Shaping a minibinder for an oyster C1q domain

The surface this binder covers is formed mostly by β-strands of a C1q domain-containing protein from the pearl oyster Pinctada imbricata. It offers a hydrophobic patch with polar side chains alongside, and the 64-residue binder lays its own strands against it.

Target sequence: MYFFYSASGSICSFYVLLSHDLHLHIDTPVIFDDVNLNENGCYNNGDGVFVASLDGIYMFQWKITTHSGGYAGVYVEKNGKSVGMALQVRSDNGDVSHNSASDFAILRLQRGDHVYLVASLEDSFIHAGHSGFGGIYLTE

Starting binder: RKEKRIRTKKVPFKEGGKNMLALYIYIEDEDGDEEVFEALFEVDNDNGYDDFWKLLRVKKISSN

All structures and binding effects here come from computed models of the complex, not from experiment. Every change is made in the binder, and each mutant is built from and compared with the incumbent, the best design so far.

What does Ile25→Phe do in the binder's second strand? Prediction: it destabilizes the complex. Isoleucine rests against the target's Ile106 and Leu138, whereas the mutant cannot be placed reliably. A rigid ring may be too bulky for this spot.

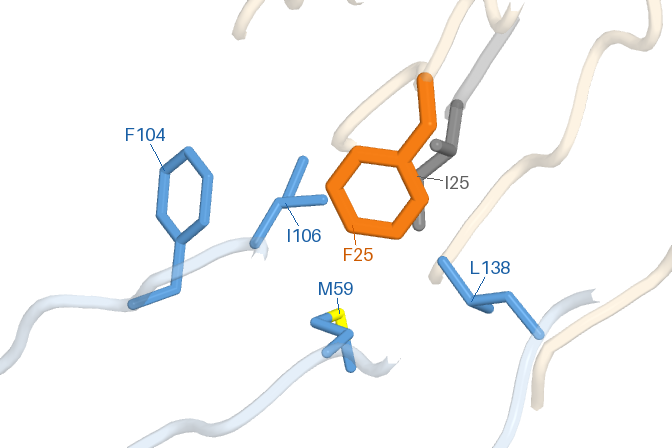
Ile25→Phe near the target's Ile106 and Leu138, with the old side chain gray, the new one orange and target residues blue. Each close-up shows one of several predicted models, with close polar atoms joined by dashes; the description keeps to bonds found in a majority of the models.

How do Asn47→Pro, Trp53→Ala and Lys54→Glu fare together? Prediction: they are harmless, with no clear gain. Loop position 47 gives up a faint touch on the target's His98, position 53 trades a marginal contact with Gln61 for one with Ser102, and neither residue at 54 finds a steady partner. Binder Tyr49 gains a hydrogen bond to target His130, but the incumbent stays.

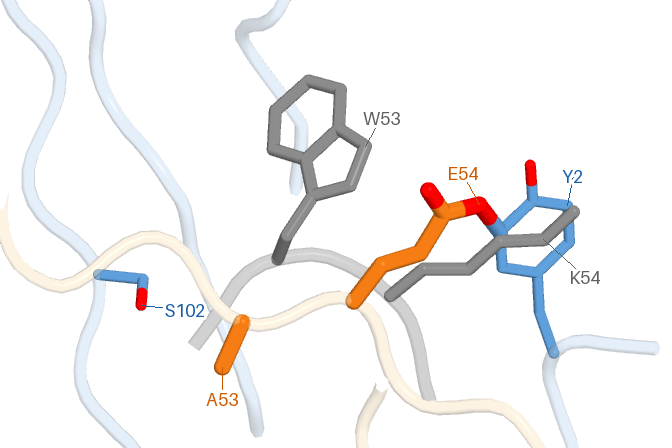
Trp53→Ala and Lys54→Glu with the target's Tyr2 and Ser102, the old binder overlaid on the new pose.

What about Phe52→Tyr, Leu55→Phe and Arg57→Gly, all in the fourth strand? Prediction: affinity increases. Tyr52 settles against the target's Lys63, which phenylalanine only grazed, and Phe55 keeps leucine's contact with Met59 while reaching Gln61. Position 57 has no steady partner either way. Fuller packing could explain the gain, though no single change can be credited. All three are carried forward.

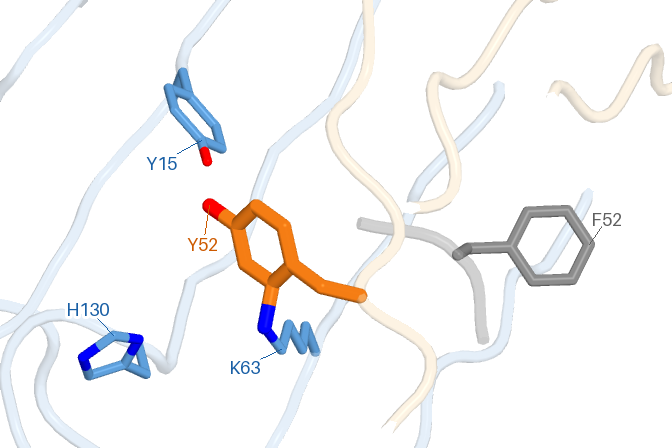
Phe52→Tyr with the target's Tyr15, Lys63 and His130, the old binder overlaid on the new pose.

Now take Ile25→Asn, Glu35→Ser and Phe55→Trp: what follows? Prediction: the complex is strongly destabilized, and no dependable arrangement emerges. Asparagine puts a polar group where Ile25 now meets the target's Met59, Ile106 and Leu138. Serine shortens the side chain that bonds to Thr139, and tryptophan enlarges the ring over Met59 and Gln61. Any of these could contribute.

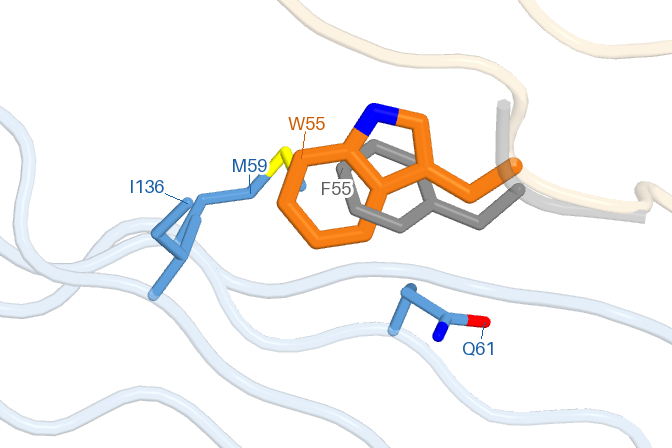
Phe55→Trp with the target's Met59, Gln61 and Ile136, the mutant overlaid on the earlier pose.

How does Ile25→Tyr do when paired with Trp53→Thr? Prediction: the effect is strongly negative, leaving the binder's position uncertain. Threonine removes a ring that now lies on the target's Ser102 and Phe104. Tyrosine brings bulk and a hydroxyl into the hydrophobic patch, which, given the phenylalanine result, probably suits it poorly.

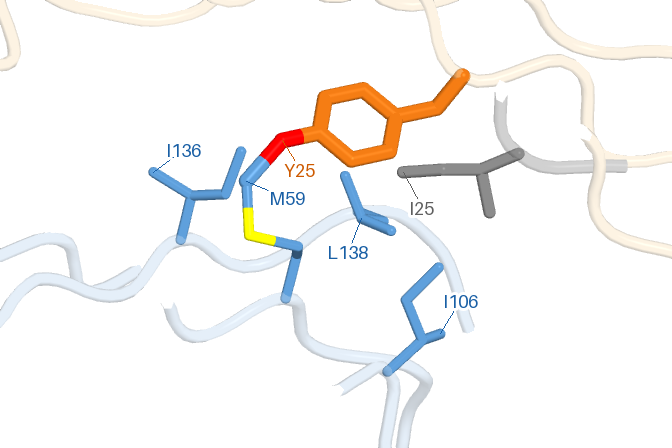
Ile25→Tyr among the target's Met59, Ile106, Ile136 and Leu138.

Suppose we combine Phe55→Leu with Val58→Gln? Prediction: affinity decreases, and the model finds no trustworthy placement. Leucine withdraws the ring from the target's Met59 and Gln61, but the starting design accommodated it. Suspicion therefore leans toward glutamine, a polar replacement for the valine against Ile136 and Leu138.

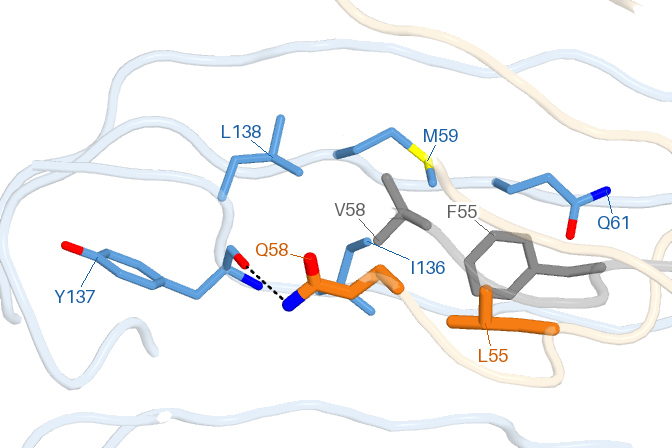
Phe55→Leu and Val58→Gln near the target's Met59, Gln61, Ile136 and Leu138.

What does Lys54→Glu do by itself? Prediction: it greatly stabilizes the complex. Lysine had no steady partner, while glutamate forms a salt bridge with the target's Lys63, and binder Tyr52 also gains contact with Ser100. Opposite charges likely explain the benefit. The same change made no bridge in the earlier mutant, so its surroundings seem to matter. Glu54 joins the incumbent.

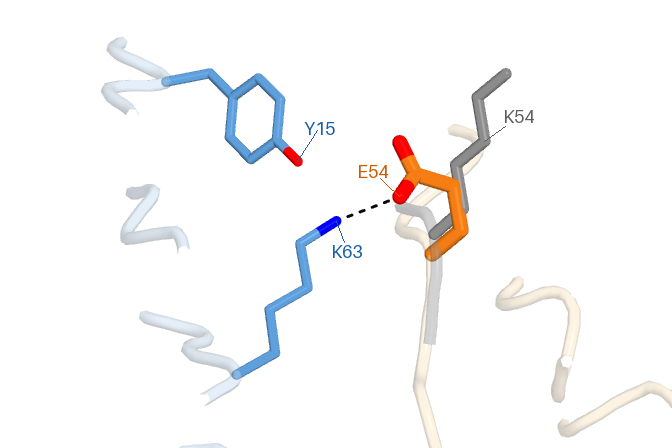
Lys54→Glu beside the target's Tyr15 and Lys63.

And Ile27→Tyr, in the second strand? Prediction: it is very harmful. Isoleucine fits against the target's Ile57 and Thr139; with tyrosine, the complex has no well-defined geometry. As at position 25, a large ring may not fit where a compact branched side chain does.

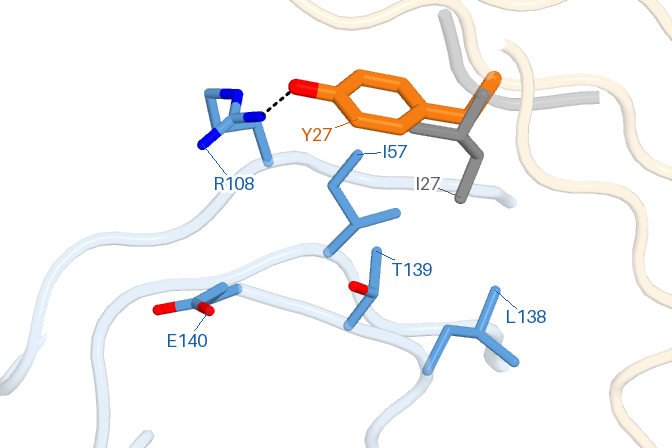
Ile27→Tyr near the target's Ile57, Leu138 and Thr139.

What comes of Glu35→Met in the third strand? Prediction: affinity is essentially unchanged. Methionine cannot keep glutamate's hydrogen bond to the target's Thr139, but it still leans on that residue. The bond thus looks dispensable when a similarly long side chain takes over. The incumbent keeps Glu35.

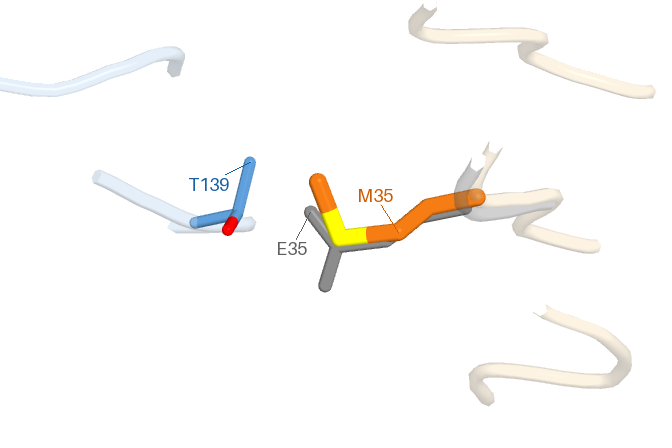
Glu35→Met next to the target's Thr139.

How does the complex respond to Lys2→Ser, Lys4→Asp and Ala39→Leu? Prediction: affinity decreases sharply. Near the binder's N-terminus, Ser2 brushes the target's Arg108 and Asp4 forms a salt bridge with it, replacing Lys4's contact with Ile57 and its bond to the Glu140 backbone. Leu39 touches Met59 as alanine did, but binder Val58 loses Leu138, perhaps through crowding. A new salt bridge does not guarantee a gain.

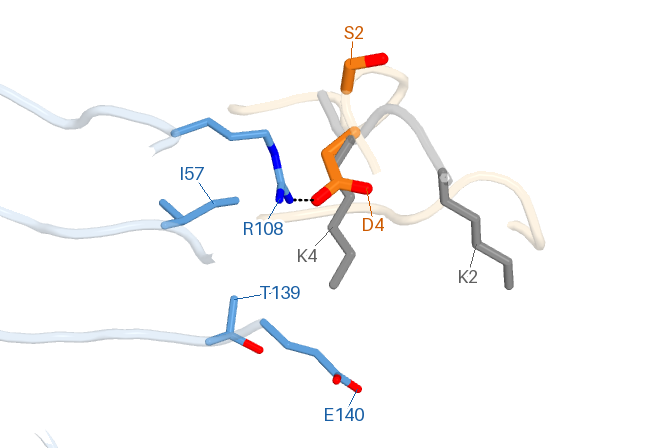
Lys2→Ser and Lys4→Asp near the target's Ile57, Arg108 and Glu140.

What happens with Arg1→Met, Ile27→Leu and Glu54→Leu? Prediction: the effect is large and negative. Met1 finds the target's Asp55 and Arg108, but Leu27 keeps Ile57 while losing Thr139, and Leu54 exchanges the Lys63 salt bridge for a glancing contact with Tyr15. Other contacts shift too. Given what Glu54 contributed alone, its removal is a likely cause.

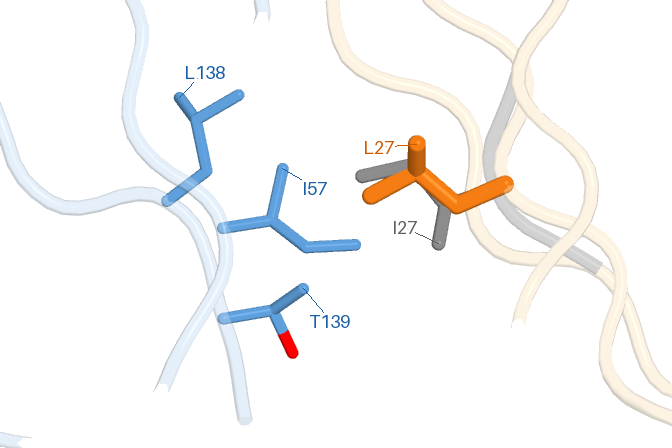
Ile27→Leu near the target's Ile57, Leu138 and Thr139.

Where do Gly16→Asp, Asp51→Lys and Trp53→Ser lead? Prediction: they are harmful. Loop position 16 stays clear of the target, while position 51 loses its backbone hydrogen bond to the target's Ser102. Ser53 hydrogen-bonds to Ser102 but gives up tryptophan's broad contact with Ser102, Asp103 and Phe104. That loss may matter, although a mutant with Ala53 held level earlier, when the ring was hardly engaged.

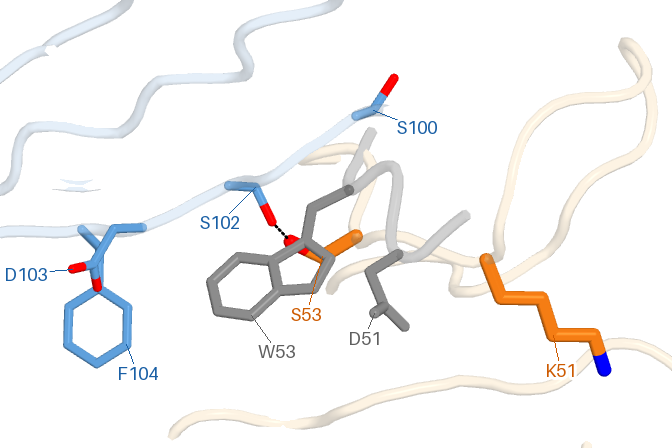
Asp51→Lys and Trp53→Ser near the target's Ser102, Asp103 and Phe104.

What should we expect of Arg1→Leu, Phe37→Leu and Glu54→Pro? Prediction: they severely destabilize the complex, and no convincing binding mode remains. Arg1 had no steady partner, but Phe37 covered the target's Leu138 and Thr139. Proline removes the bridge to Lys63 and, lacking a backbone NH, could also disturb the fourth strand.

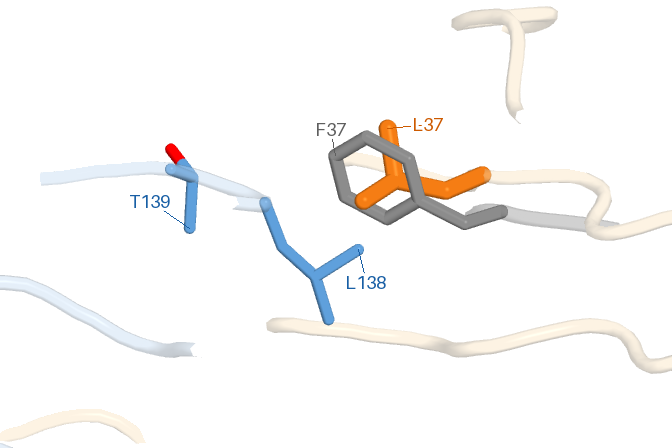
Phe37→Leu beside the target's Leu138 and Thr139.

What is the effect of Ala39→Val in the third strand? Prediction: it is negative. Valine still meets the target's Met59, but binder Phe55 loses Met59 and binder Val58 loses Leu138. That second loss also accompanied Leu39, suggesting that extra bulk here pushes the fourth strand out of place.

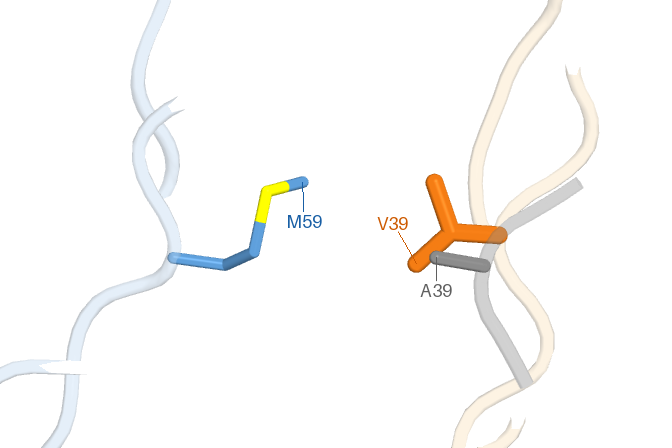
Ala39→Val against the target's Met59.

How does Phe37→Leu fare alone? Prediction: affinity decreases steeply, and the binder has no reliable position. Leucine is hydrophobic too, so the ring's broad, flat face is probably what suits the target's Leu138 and Thr139. This change could account for the earlier triple mutant's result.

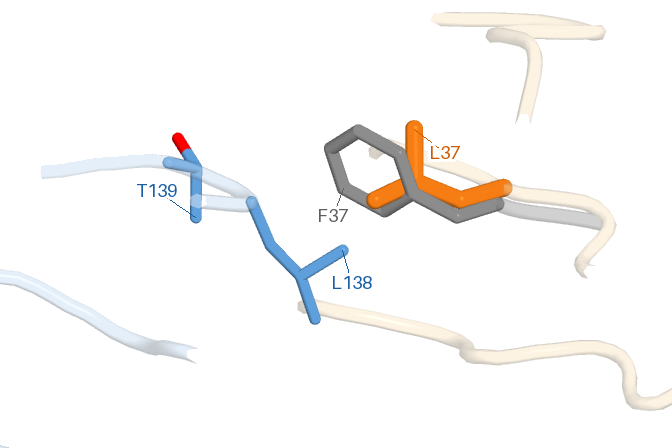
Phe37→Leu with the target's Leu138 and Thr139.

What do Ile6→Phe, Tyr49→His and Asp50→Thr bring? Prediction: the net effect is neutral. In the first strand, Phe6 keeps the target's Ile106 but loses Ile57. In the loop, His49 moves to Asn99, leaving tyrosine's partners Thr65, His98 and His130, while Thr50 turns faint contacts into hydrogen bonds with Asn99 and the Ser100 backbone. Gains and losses may cancel, and the incumbent stays.

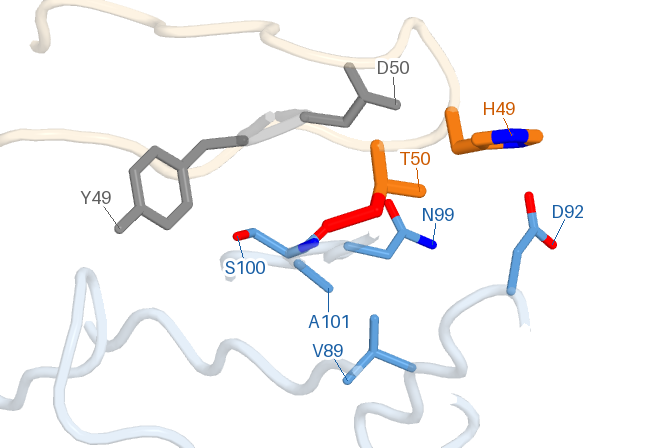
Tyr49→His and Asp50→Thr near the target's Asn99 and Ser100, the old binder overlaid on the new pose.

What if Glu35→Ser accompanies Phe37→Leu? Prediction: the pair is highly harmful, with no credible placement. Both shrink side chains that meet the target's Thr139. Since Leu37 is damaging alone, we learn only that serine does not rescue it.

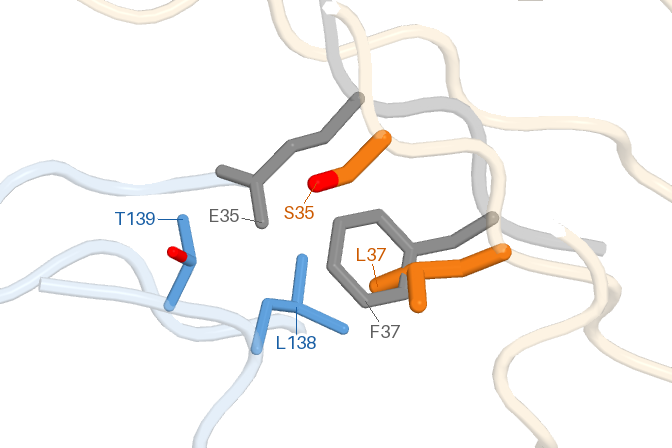
Glu35→Ser and Phe37→Leu near the target's Leu138 and Thr139.

And how about Asp44→Ile with Asp50→Gly? Prediction: they stabilize the complex. Position 44, in the third strand, has no steady partner before or after. Asp50 only skimmed the target from His98 to Ala101, whereas Gly50 makes a backbone hydrogen bond to Asn99. Glycine's flexibility may let the loop settle, though the two changes are not separated. Both are kept.

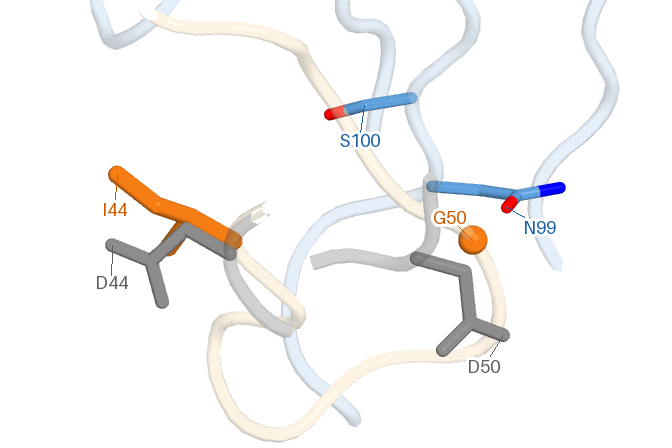
Asp44→Ile and Asp50→Gly with the target's Asn99 and Ser100.

That mutant is the best overall, carrying Asp44→Ile, Asp50→Gly, Phe52→Tyr, Lys54→Glu, Leu55→Phe and Arg57→Gly. Its interface is modelled with confidence, and its predicted affinity is far above that of the starting binder.

Final binder: RKEKRIRTKKVPFKEGGKNMLALYIYIEDEDGDEEVFEALFEVINDNGYGDYWEFLGVKKISSN

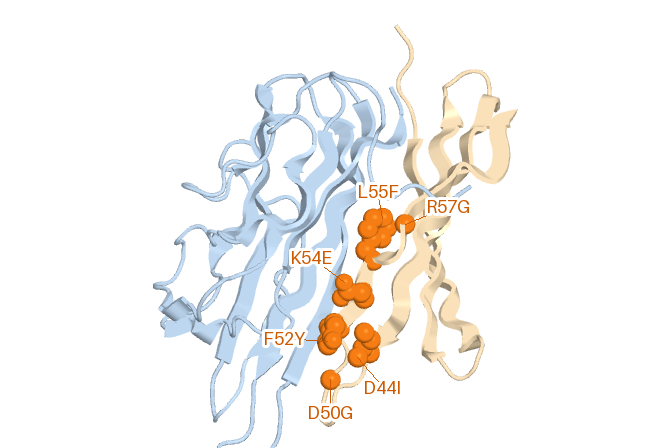
The final complex, with the target pale blue, the binder pale orange and side chains that differ from the start as orange spheres.

So what does this target want? On its hydrophobic patch of Ile57, Met59, Ile106, Ile136 and Leu138, the predictions favor a close fit: isoleucine at binder positions 25 and 27, an aromatic ring at 37, a small alanine at 39 and, less certainly, valine at 58.

Toward the polar side, they favor glutamate at binder position 54, facing the target's Lys63. With evidence only from combined changes, they also favor Tyr52 against Lys63, Trp53 across Ser102 to Phe104, Phe55 over Met59 and Gln61, and Gly50 beside Asn99. Position 35 accepts glutamate or methionine.

The predictions argue against rings at binder positions 25 and 27, added bulk at 39, leucine at 37, removing the acid at 54 and, more tentatively, polar side chains on the hydrophobic patch.